# Reading a minibinder interface on a cyclic nucleotide-binding protein

Our starting design is a helical minibinder of 90 residues, modelled against a cyclic nucleotide-binding protein from Azorhizobium. Nothing here is measured: every structure and every effect on binding is a prediction.

Target sequence: MSLDQDVVLLQSVPTFRALSAEALRALAISVEERRLSPGEVLFRAGEPADCGYVVRTGRIEVFTAKGDRRAQRLEVTPGGLVGEMALILERPRPADAVAIDAATVLRIPRTTFLRVLESFPEAAVELRKLIAQRVETVLRSLDGLRDKLETPVRPPARKG

Starting binder: MSKIEKRLAALVEFLEEKKLEIENALDNGDKEKAIEILKEIMKALAAFIAAANPEYKEKREKLVEKHGENDPDKILEVIKYLAKELKKLR

In silico complex, binder last:
């Protein structure tokens, strides 16, 4: 595990791609490695969240539990970021995350991430652009629902 | 981290949650609930923009009120307009 290898890994993460080499190095210095056995829980829905994780090796499954079933499954592979919004927002985990196989992850504390953004204002600008793009993406996807809404519910005529 | 990035992040989480709620309502055949959630999105966008630019608060609230009836095509048109306005604020 070398700092240079961690910088390369962090650079491959889409969220961090626009960060300068200096900002990536600042993140890499402060991350903590965590090893997971197959089936080991990384976090559960409802837990307090204070960090995100980058997958270095192995695979993490993120999902919501509906009784005994797993819904909205997402498999995160090396270079993927788990718990991204915990880097920005203080909210409970919205989902479970469990190692599929033997995995290692890099833990990025929110406080570390926010400190990097304060030290590197260009990084904060690029993050803002990425978040705004996600807003646009979600809003555009609502047009895809138009056909399913096509059977009209007729509103009452509006009086001025 | 600045107030704007936190507000945008909160907006993303809200929008993603509401989109899932719409999809669930439509899967259950509850179009009326899906339309109500679309109206929530429209109002949240208008409020977000108004907080960033109070000079246009009344104009945007009237736009939402005028075009925010139960017609999903008109609600989606208003949402598209508000998304365009939101893009200008950055």
């Amino acid at each position: 595990m070398s700092l240079d290898q961690d910088v390369v890994l962090l650079q491959s993460v889409p969220t961090f791609r626009a960060l300068s080499a200096e900002a990536l190095r600042a993140l890499a210095i402060s991350v903590e490695e965590r090893r997971l056995s197959p089936g080991e829980v990384l976090f559960r829905a409802g837990e307090p969240a204070d960090c995100g994780y980058v997958v270095r090796t192995g695979r993490i499954e993120v999902f919501t539990a509906k009784g005994d079933r797993r819904a909205q499954r997402l498999e995160v592979t090396p270079g993927g970021l788990v718990g991204e919004m915990a880097l920005i927002l203080e909210r409970p985990r919205p989902a479970d995350a469990v190692a599929i196989d033997a995995a290692t992850v890099l833990r990025i504390p929110r406080t570390t991430f926010l400190r990097v953004l304060e030290s590197f204002p260009e990084a904060a600008v690029e993050l803002r652009k990425l978040i705004a793009q996600r807003v646009e993406t979600v809003l555009r996807s609502l047009d895809g629902l138009r056909d399913k809404l096509e059977t009209p519910v007729r509103p009452p005529a509006r009086k001025g | 981290m600045s107030k704007i990035e936190k507000r945008l992040a909160a907006l993303v989480e809200f929008l993603e949650e509401k989109k899932l709620e719409i999809e669930n309502a439509l899967d259950n055949g509850d179009k009326e609930k899906a339309i109500e959630i679309l109206k929530e999105i429209m109002k949240a966008l208008a409020a977000f923009i108004a907080a960033a630019n109070p000079e246009y608060k009344e104009k945007r609230e009237k736009l939402v009120e005028k075009h925010g009836e139960n017609d999903p095509d008109k609600i989606l048109e208003v949402i598209k307009y508000l998304a365009k306005e939101l893009k200008k604020l950055r």

The binder's first helix runs along a greasy stretch of the target, laying L8, V12, L15 and I22 against target I131, V135, V138, L139 and L145. Its second and fourth helices also cover target L139, L142 and L149. Binder E5, E13, E16, D73 and K80 form salt bridges with target R128, R91, R134, R146 and D143, respectively.

Each mutant is made from the current lead, the best design so far, and compared with it. Mutations always refer to the binder.

## 1. L8M and K80H

Is predicted binding increased, decreased or unchanged by L8M and K80H? Decreased.

In the first helix, M8 keeps the leucine's contact with target I131 and adds A132. In the fourth, the shorter, mostly neutral H80 gives up the salt bridge to target D143. That loss may contribute, but the two mutations are not separated.

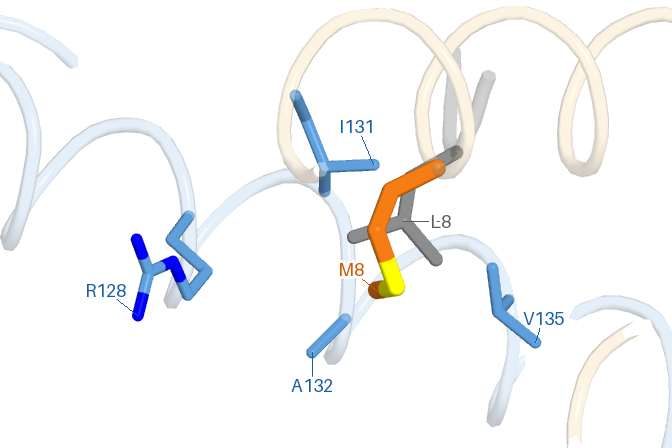
L8M near target I131 and A132, with the old side chain gray, the new one orange and target residues blue. Throughout, dashed lines are the polar contacts of just the one model drawn; the text counts only contacts that most of the models share.

## 2. A9D, A10E, V12L and E65K

Would the binder be expected to bind better or worse after A9D, A10E, V12L and E65K? Worse.

D9 presses a carboxylate against target I88, L89 and I131, plausibly a costly place to shed water. E10 settles against target L89, L12 keeps the valine's partners, and position 65 stays off the interface. Binder E5 also loses its salt bridge to target R128.

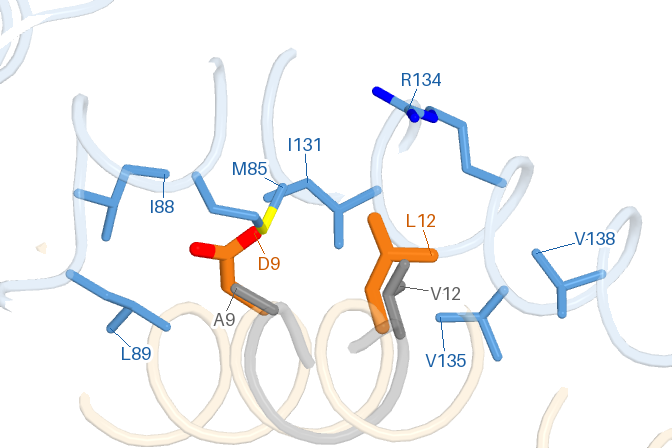
V12L and A9D near target I88, L89, I131 and V135.

## 3. L15R and D73N

Suppose we could order the mutant with L15R and D73N: should it beat the current lead? No; predicted binding drops sharply.

The mutant has no reliable placement, so we must reason from the old contacts. L15 nestles among target V135, V138 and L139, an oily setting for a charged arginine. D73N removes the charge that pairs with target R146. Either could hurt.

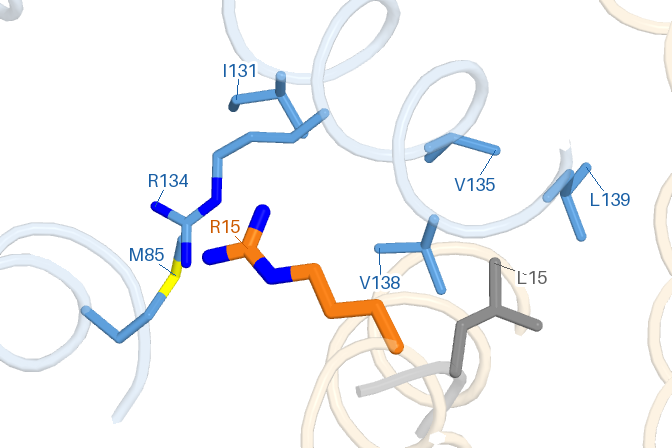
L15R laid onto the earlier design's pose, near target V135, V138 and L139.

## 4. L8V, E13W, I22V and R90Y

How does modelled binding shift, if at all, with L8V, E13W, I22V and R90Y? It shifts far downward.

W13 lies against target L89 and R91 but cannot replace the glutamate's salt bridge. V8 and V22 still reach target I131 and L145 with less bulk, and Y90 stays on A132. Binder L15 and I79 lose target V138 and L142, suggesting a looser fit overall.

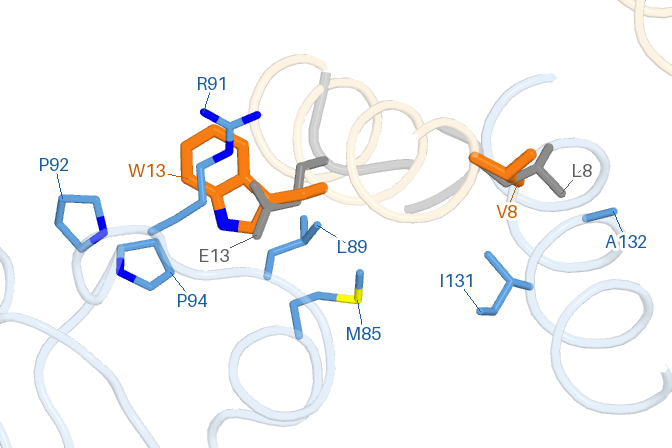
E13W and L8V near target L89, R91 and I131.

## 5. K66L and E69M

Do K66L and E69M raise predicted binding, lower it or leave it alone? They leave it about the same.

Position 66, in the third helix, and position 69, in the following loop, have no lasting target contact before or after. Greasy side chains presumably gain little without a partner.

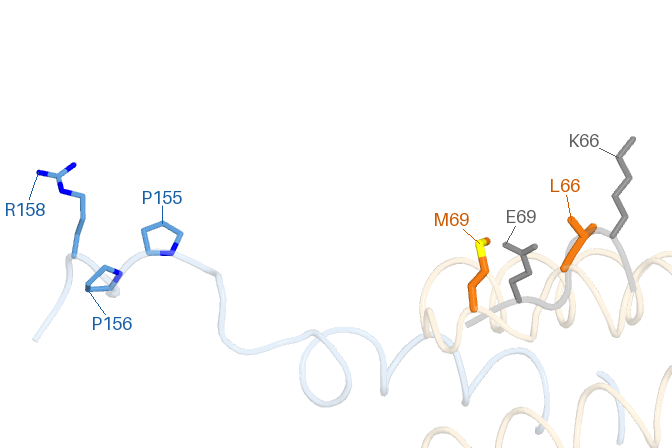
E69M and K66L with target P155, P156 and R158.

## 6. E5K, A10S, E23D and K31V

Better or worse, in the model, after E5K, A10S, E23D and K31V? Much worse.

No dependable pose emerges. E5K puts a positive charge where glutamate pairs with target R128, and K31V removes the side chain that hydrogen-bonds to target T151. A10 and E23 only graze the target in the current lead. Charge repulsion is a reasonable suspect, though unproven.

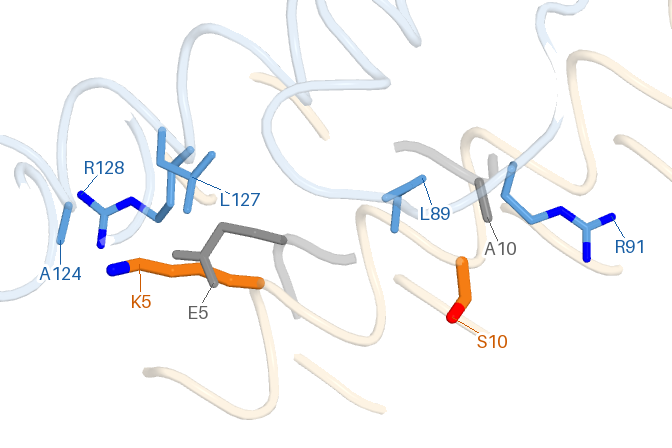
E5K and A10S near target R128, L89 and R91.

## 7. E16S, I22W, D27Y and D73E

If we order E16S, I22W, D27Y and D73E together, should we expect a gain or a loss? A loss; predicted binding drops.

W22 spreads from target L145 onto L142 and L149, while Y27 finds no partner. S16 forfeits the salt bridge to target R134. E73 keeps its bridge to target R146 but approaches the like-charged E150. The broader packing may not repay these electrostatic costs.

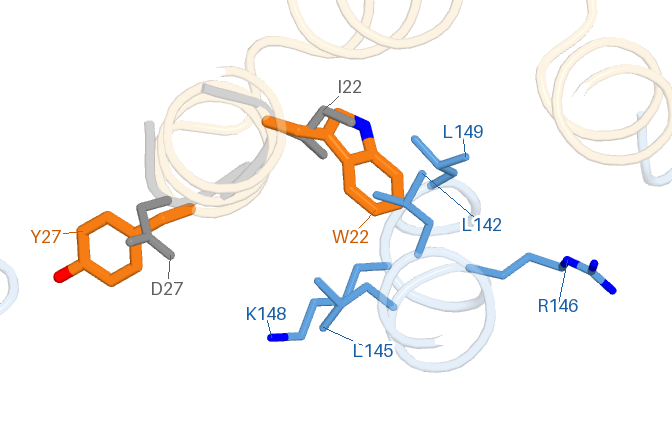
I22W and D27Y near target L142, L145 and L149.

## 8. L45W and R90A

Which way does computed binding move with L45W and R90A? Steeply downward.

The mutant cannot be placed with confidence. L45, in the second helix, rests on target L139, and tryptophan may be too large for that spot. R90A also strips the terminal side chain that lies on target A132, so the cause remains open.

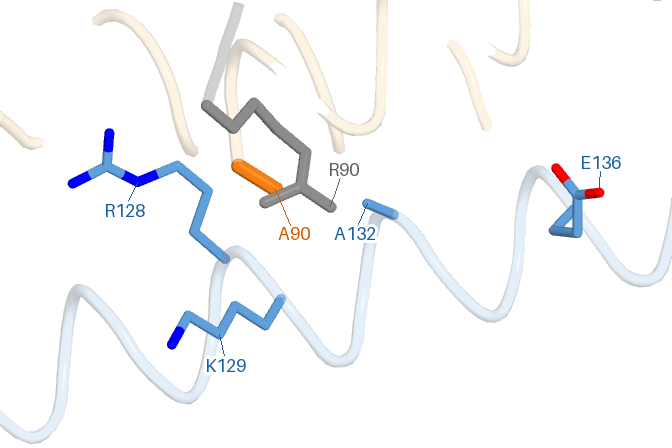
R90A near target R128, K129, A132 and E136.

## 9. A9R, L11D, L38I and L76A

How would you classify the predicted effect of A9R, L11D, L38I and L76A on binding? Greatly decreased.

Again there is no trustworthy pose. R9 and D11 introduce charges where the current lead meets target I88, L89 and V135. L76A shortens the side chain covering target L142 and R146, and L38I reshapes the one on L149. Several hydrophobic contacts are probably compromised together.

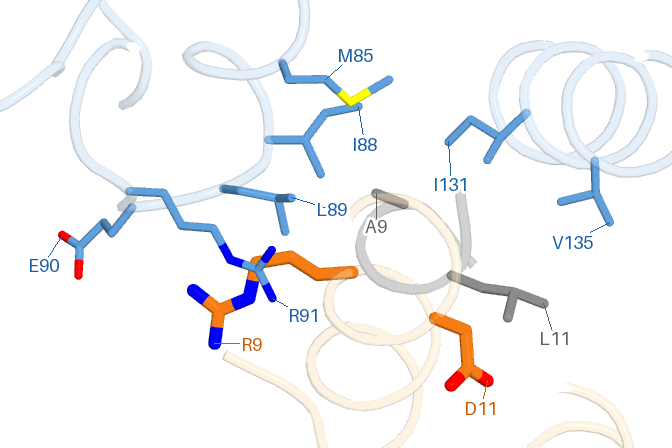
A9R and L11D laid onto the earlier design's pose, near target I88, L89 and V135.

## 10. L8M and I22L

Would binding be predicted to get better or worse after L8M and I22L? Worse.

M8 still meets target I131, and L22 still meets target L145, so the contacts offer no clear explanation. Both mutants carrying L8M fall behind, but neither tests it alone.

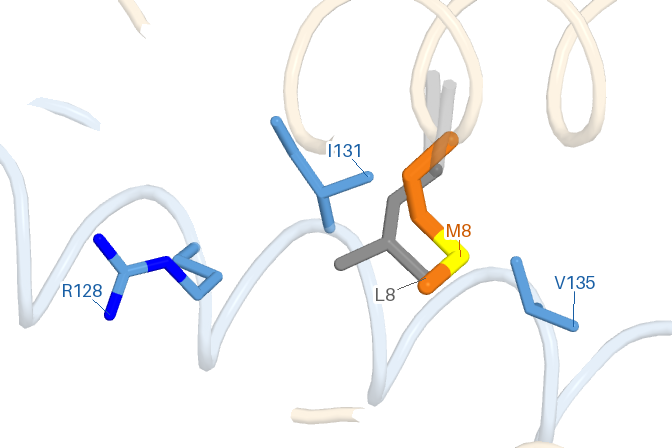
L8M near target R128, I131 and V135.

## 11. D27W, K31R, K66E and R90I

Is the mutant with D27W, K31R, K66E and R90I a better or worse one to order? Neither; predicted binding is about the same.

R31 trades a hydrogen bond with target T151 for one with the backbone of L149. I90 touches target R128 as well as A132, W27 merely brushes the target's tail, and E66 stays clear. These edges appear tolerant.

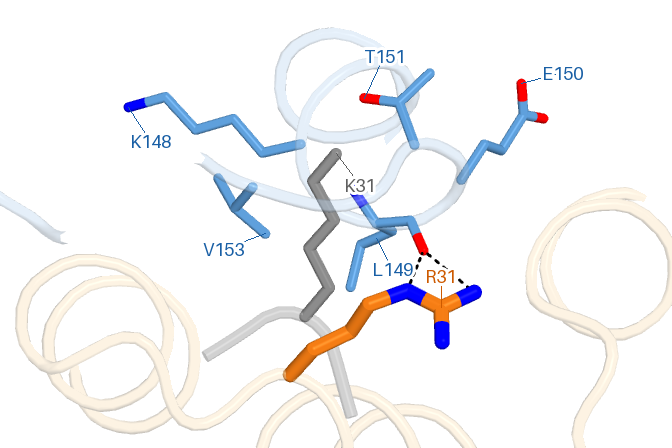
K31R near target L149 and T151.

## 12. M1F, I4E, V12A and M42E

Does predicted binding shift with M1F, I4E, V12A and M42E? It shifts upward, and this mutant becomes the current lead.

At the binder's tip, M1 touches target I88 and L114. F1 instead fits among target I88, L117, A124, L127 and I131, a hydrophobic pocket well suited to an aromatic ring. A12 gives up most of the valine's packing, and E4 and E42 make no lasting contact. F1 is the likeliest source of the gain, though it is not isolated.

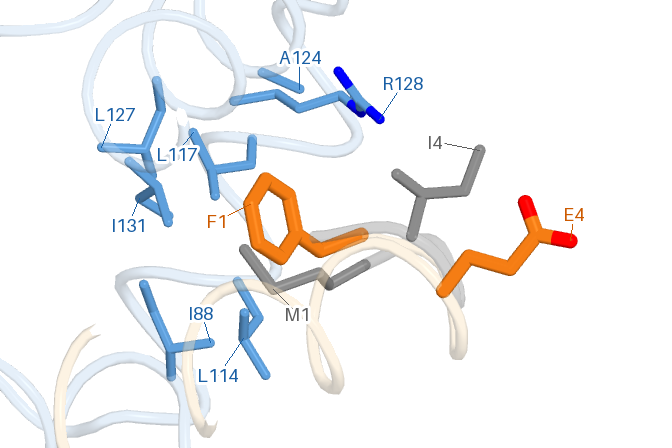
M1F and I4E near target I88, L117, A124, L127 and I131.

## 13. F1D and K6L

Is expected binding increased, decreased or unchanged by F1D and K6L? Decreased.

D1 leaves the pocket and only skims target R128, as we might expect of a small, charged residue. L6 gains a firmer contact with target I88, while binder E13 loses its bridge to target R91. The result supports a role for the ring, so F1 stays.

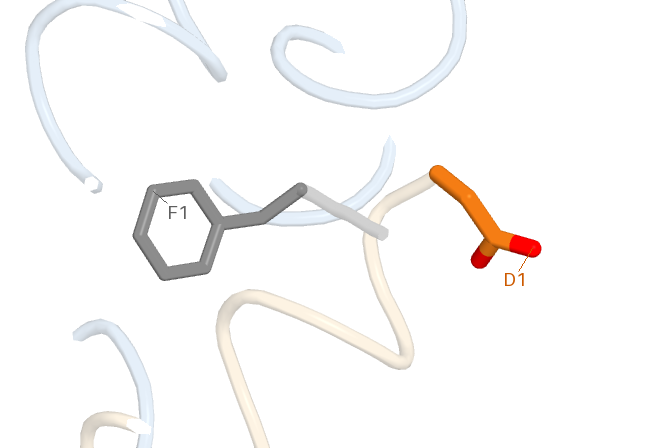
F1D with the old binder laid onto the new pose, where no target residue is close enough to be drawn.

## 14. E17Q and N28T

Would the model have the binder do better or worse after E17Q and N28T? Neither; it should be similar.

Both positions lie in the first helix without a steady target partner, and these mild polar swaps create none.

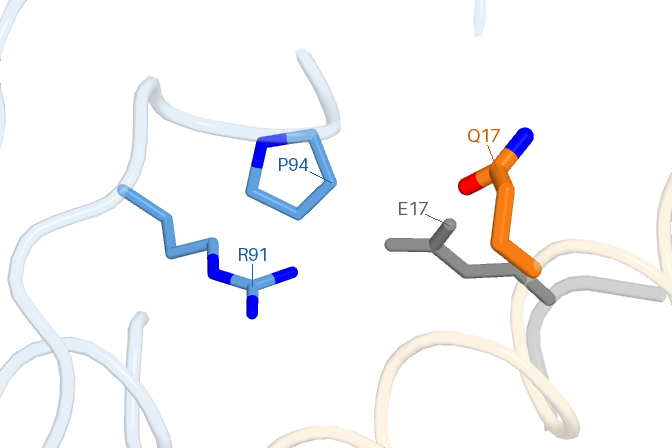
E17Q with target R91 and P94.

## 15. E5Y and K31Y

Would ordering E5Y with K31Y buy us stronger or weaker predicted binding? Neither; it is about the same.

E5 rests on target R128, whereas Y5 also reaches I88, L114, L117, A124 and L127. Meanwhile binder F1 loses target I88, L117 and A124. The two rings seem to compete for one pocket. Position 31 makes only glancing contact either way.

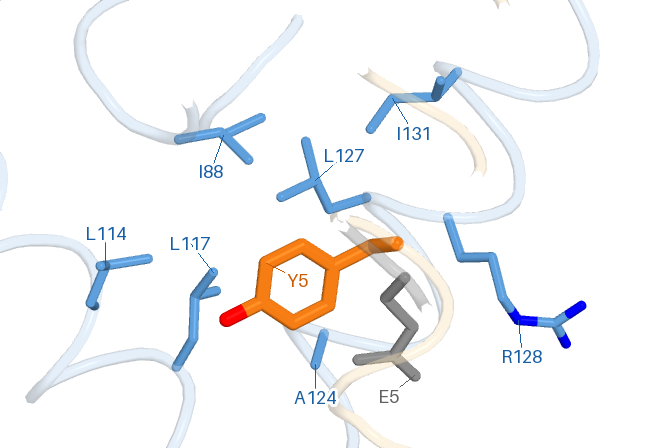
E5Y near target I88, L117, A124, L127 and R128.

## 16. A12M, E16M, N28Q and G29Y

Can you tell how computed binding shifts with A12M, E16M, N28Q and G29Y? It hardly shifts.

M12 fills out against target M85, I131, R134 and V135. Y29 reaches V153, R154 and P156 in the target's tail, which Q28 just brushes. M16, however, abandons the salt bridge to target R134. Gains and losses may cancel.

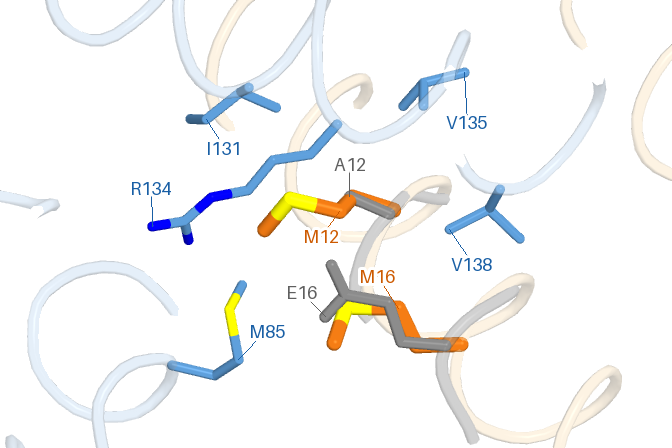
A12M and E16M near target M85, R134, V135 and V138.

## 17. A12L and R90Q

Do A12L and R90Q increase predicted binding, decrease it or leave it unchanged? They increase it, and both pass into the current lead.

Where alanine makes only light contact, L12 sits against target M85, I131, R134 and V135, this time with binder E16 retained. Q90 hydrogen-bonds to target R128, replacing an arginine that only grazes this like-charged neighbor. Either may help. L12 also appears in the weaker second mutant, so its company seems to matter.

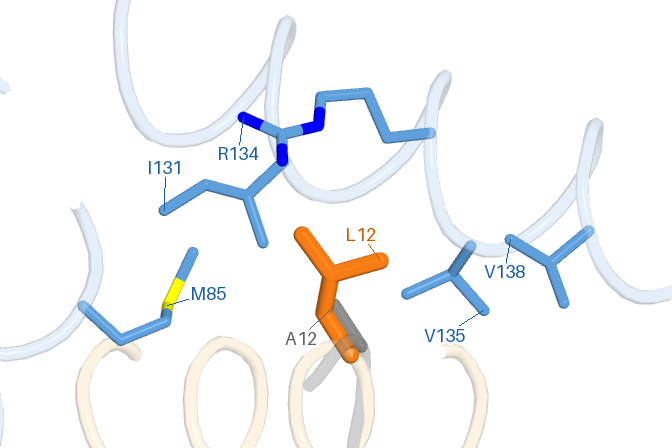
A12L near target M85, I131, R134 and V135.

## 18. L26I and N28E

Would binding be modelled as better or worse after L26I and N28E? Neither; it should be similar.

I26 keeps the leucine's contact with target K148 and adds L149, apparently too small a change to matter. E28 stays off the interface. Neither mutation is kept.

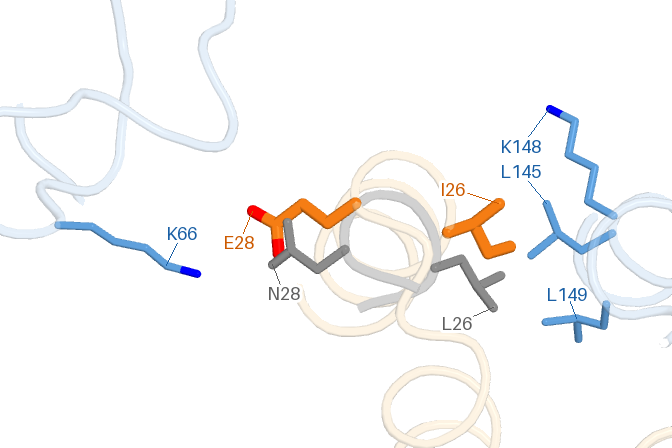
L26I and N28E near target L145, K148 and L149.

## What does this target want?

The best design is mutant 17, predicted to bind far better than the start and to form a well-defined interface. It differs from the start by M1F, I4E, V12L, M42E and R90Q.

Final binder: FSKEEKRLAALLEFLEEKKLEIENALDNGDKEKAIEILKEIEKALAAFIAAANPEYKEKREKLVEKHGENDPDKILEVIKYLAKELKKLQ

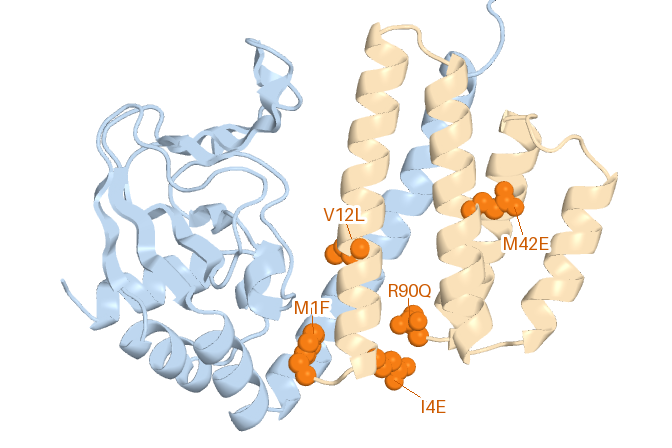
The final complex, with the target pale blue, the binder pale orange and side chains that differ from the start as orange spheres.

Because mutations always come in groups, advice on single positions is inference. The predictions favor an aromatic ring at binder position 1, in the pocket formed by target I88, L117, A124, L127 and I131. A second ring at position 5 brings no evident gain.

Along the target's greasy stretch, they favor leucine at binder positions 8, 12, 15, 45 and 76, with isoleucine at 22 and a small alanine at 9. At the rim, they favor acidic residues at binder 13, 16 and 73, facing target R91, R134 and R146, and are consistent with a neutral hydrogen-bonding residue at 90, beside target R128.

The predictions argue against charges at binder positions 1, 9, 11 and 15, a positive residue at 5, extra bulk at 45, and giving up rim salt bridges for more packing. Changes at binder 17, 28, 66 and 69, which have little or no target contact, appear to offer little.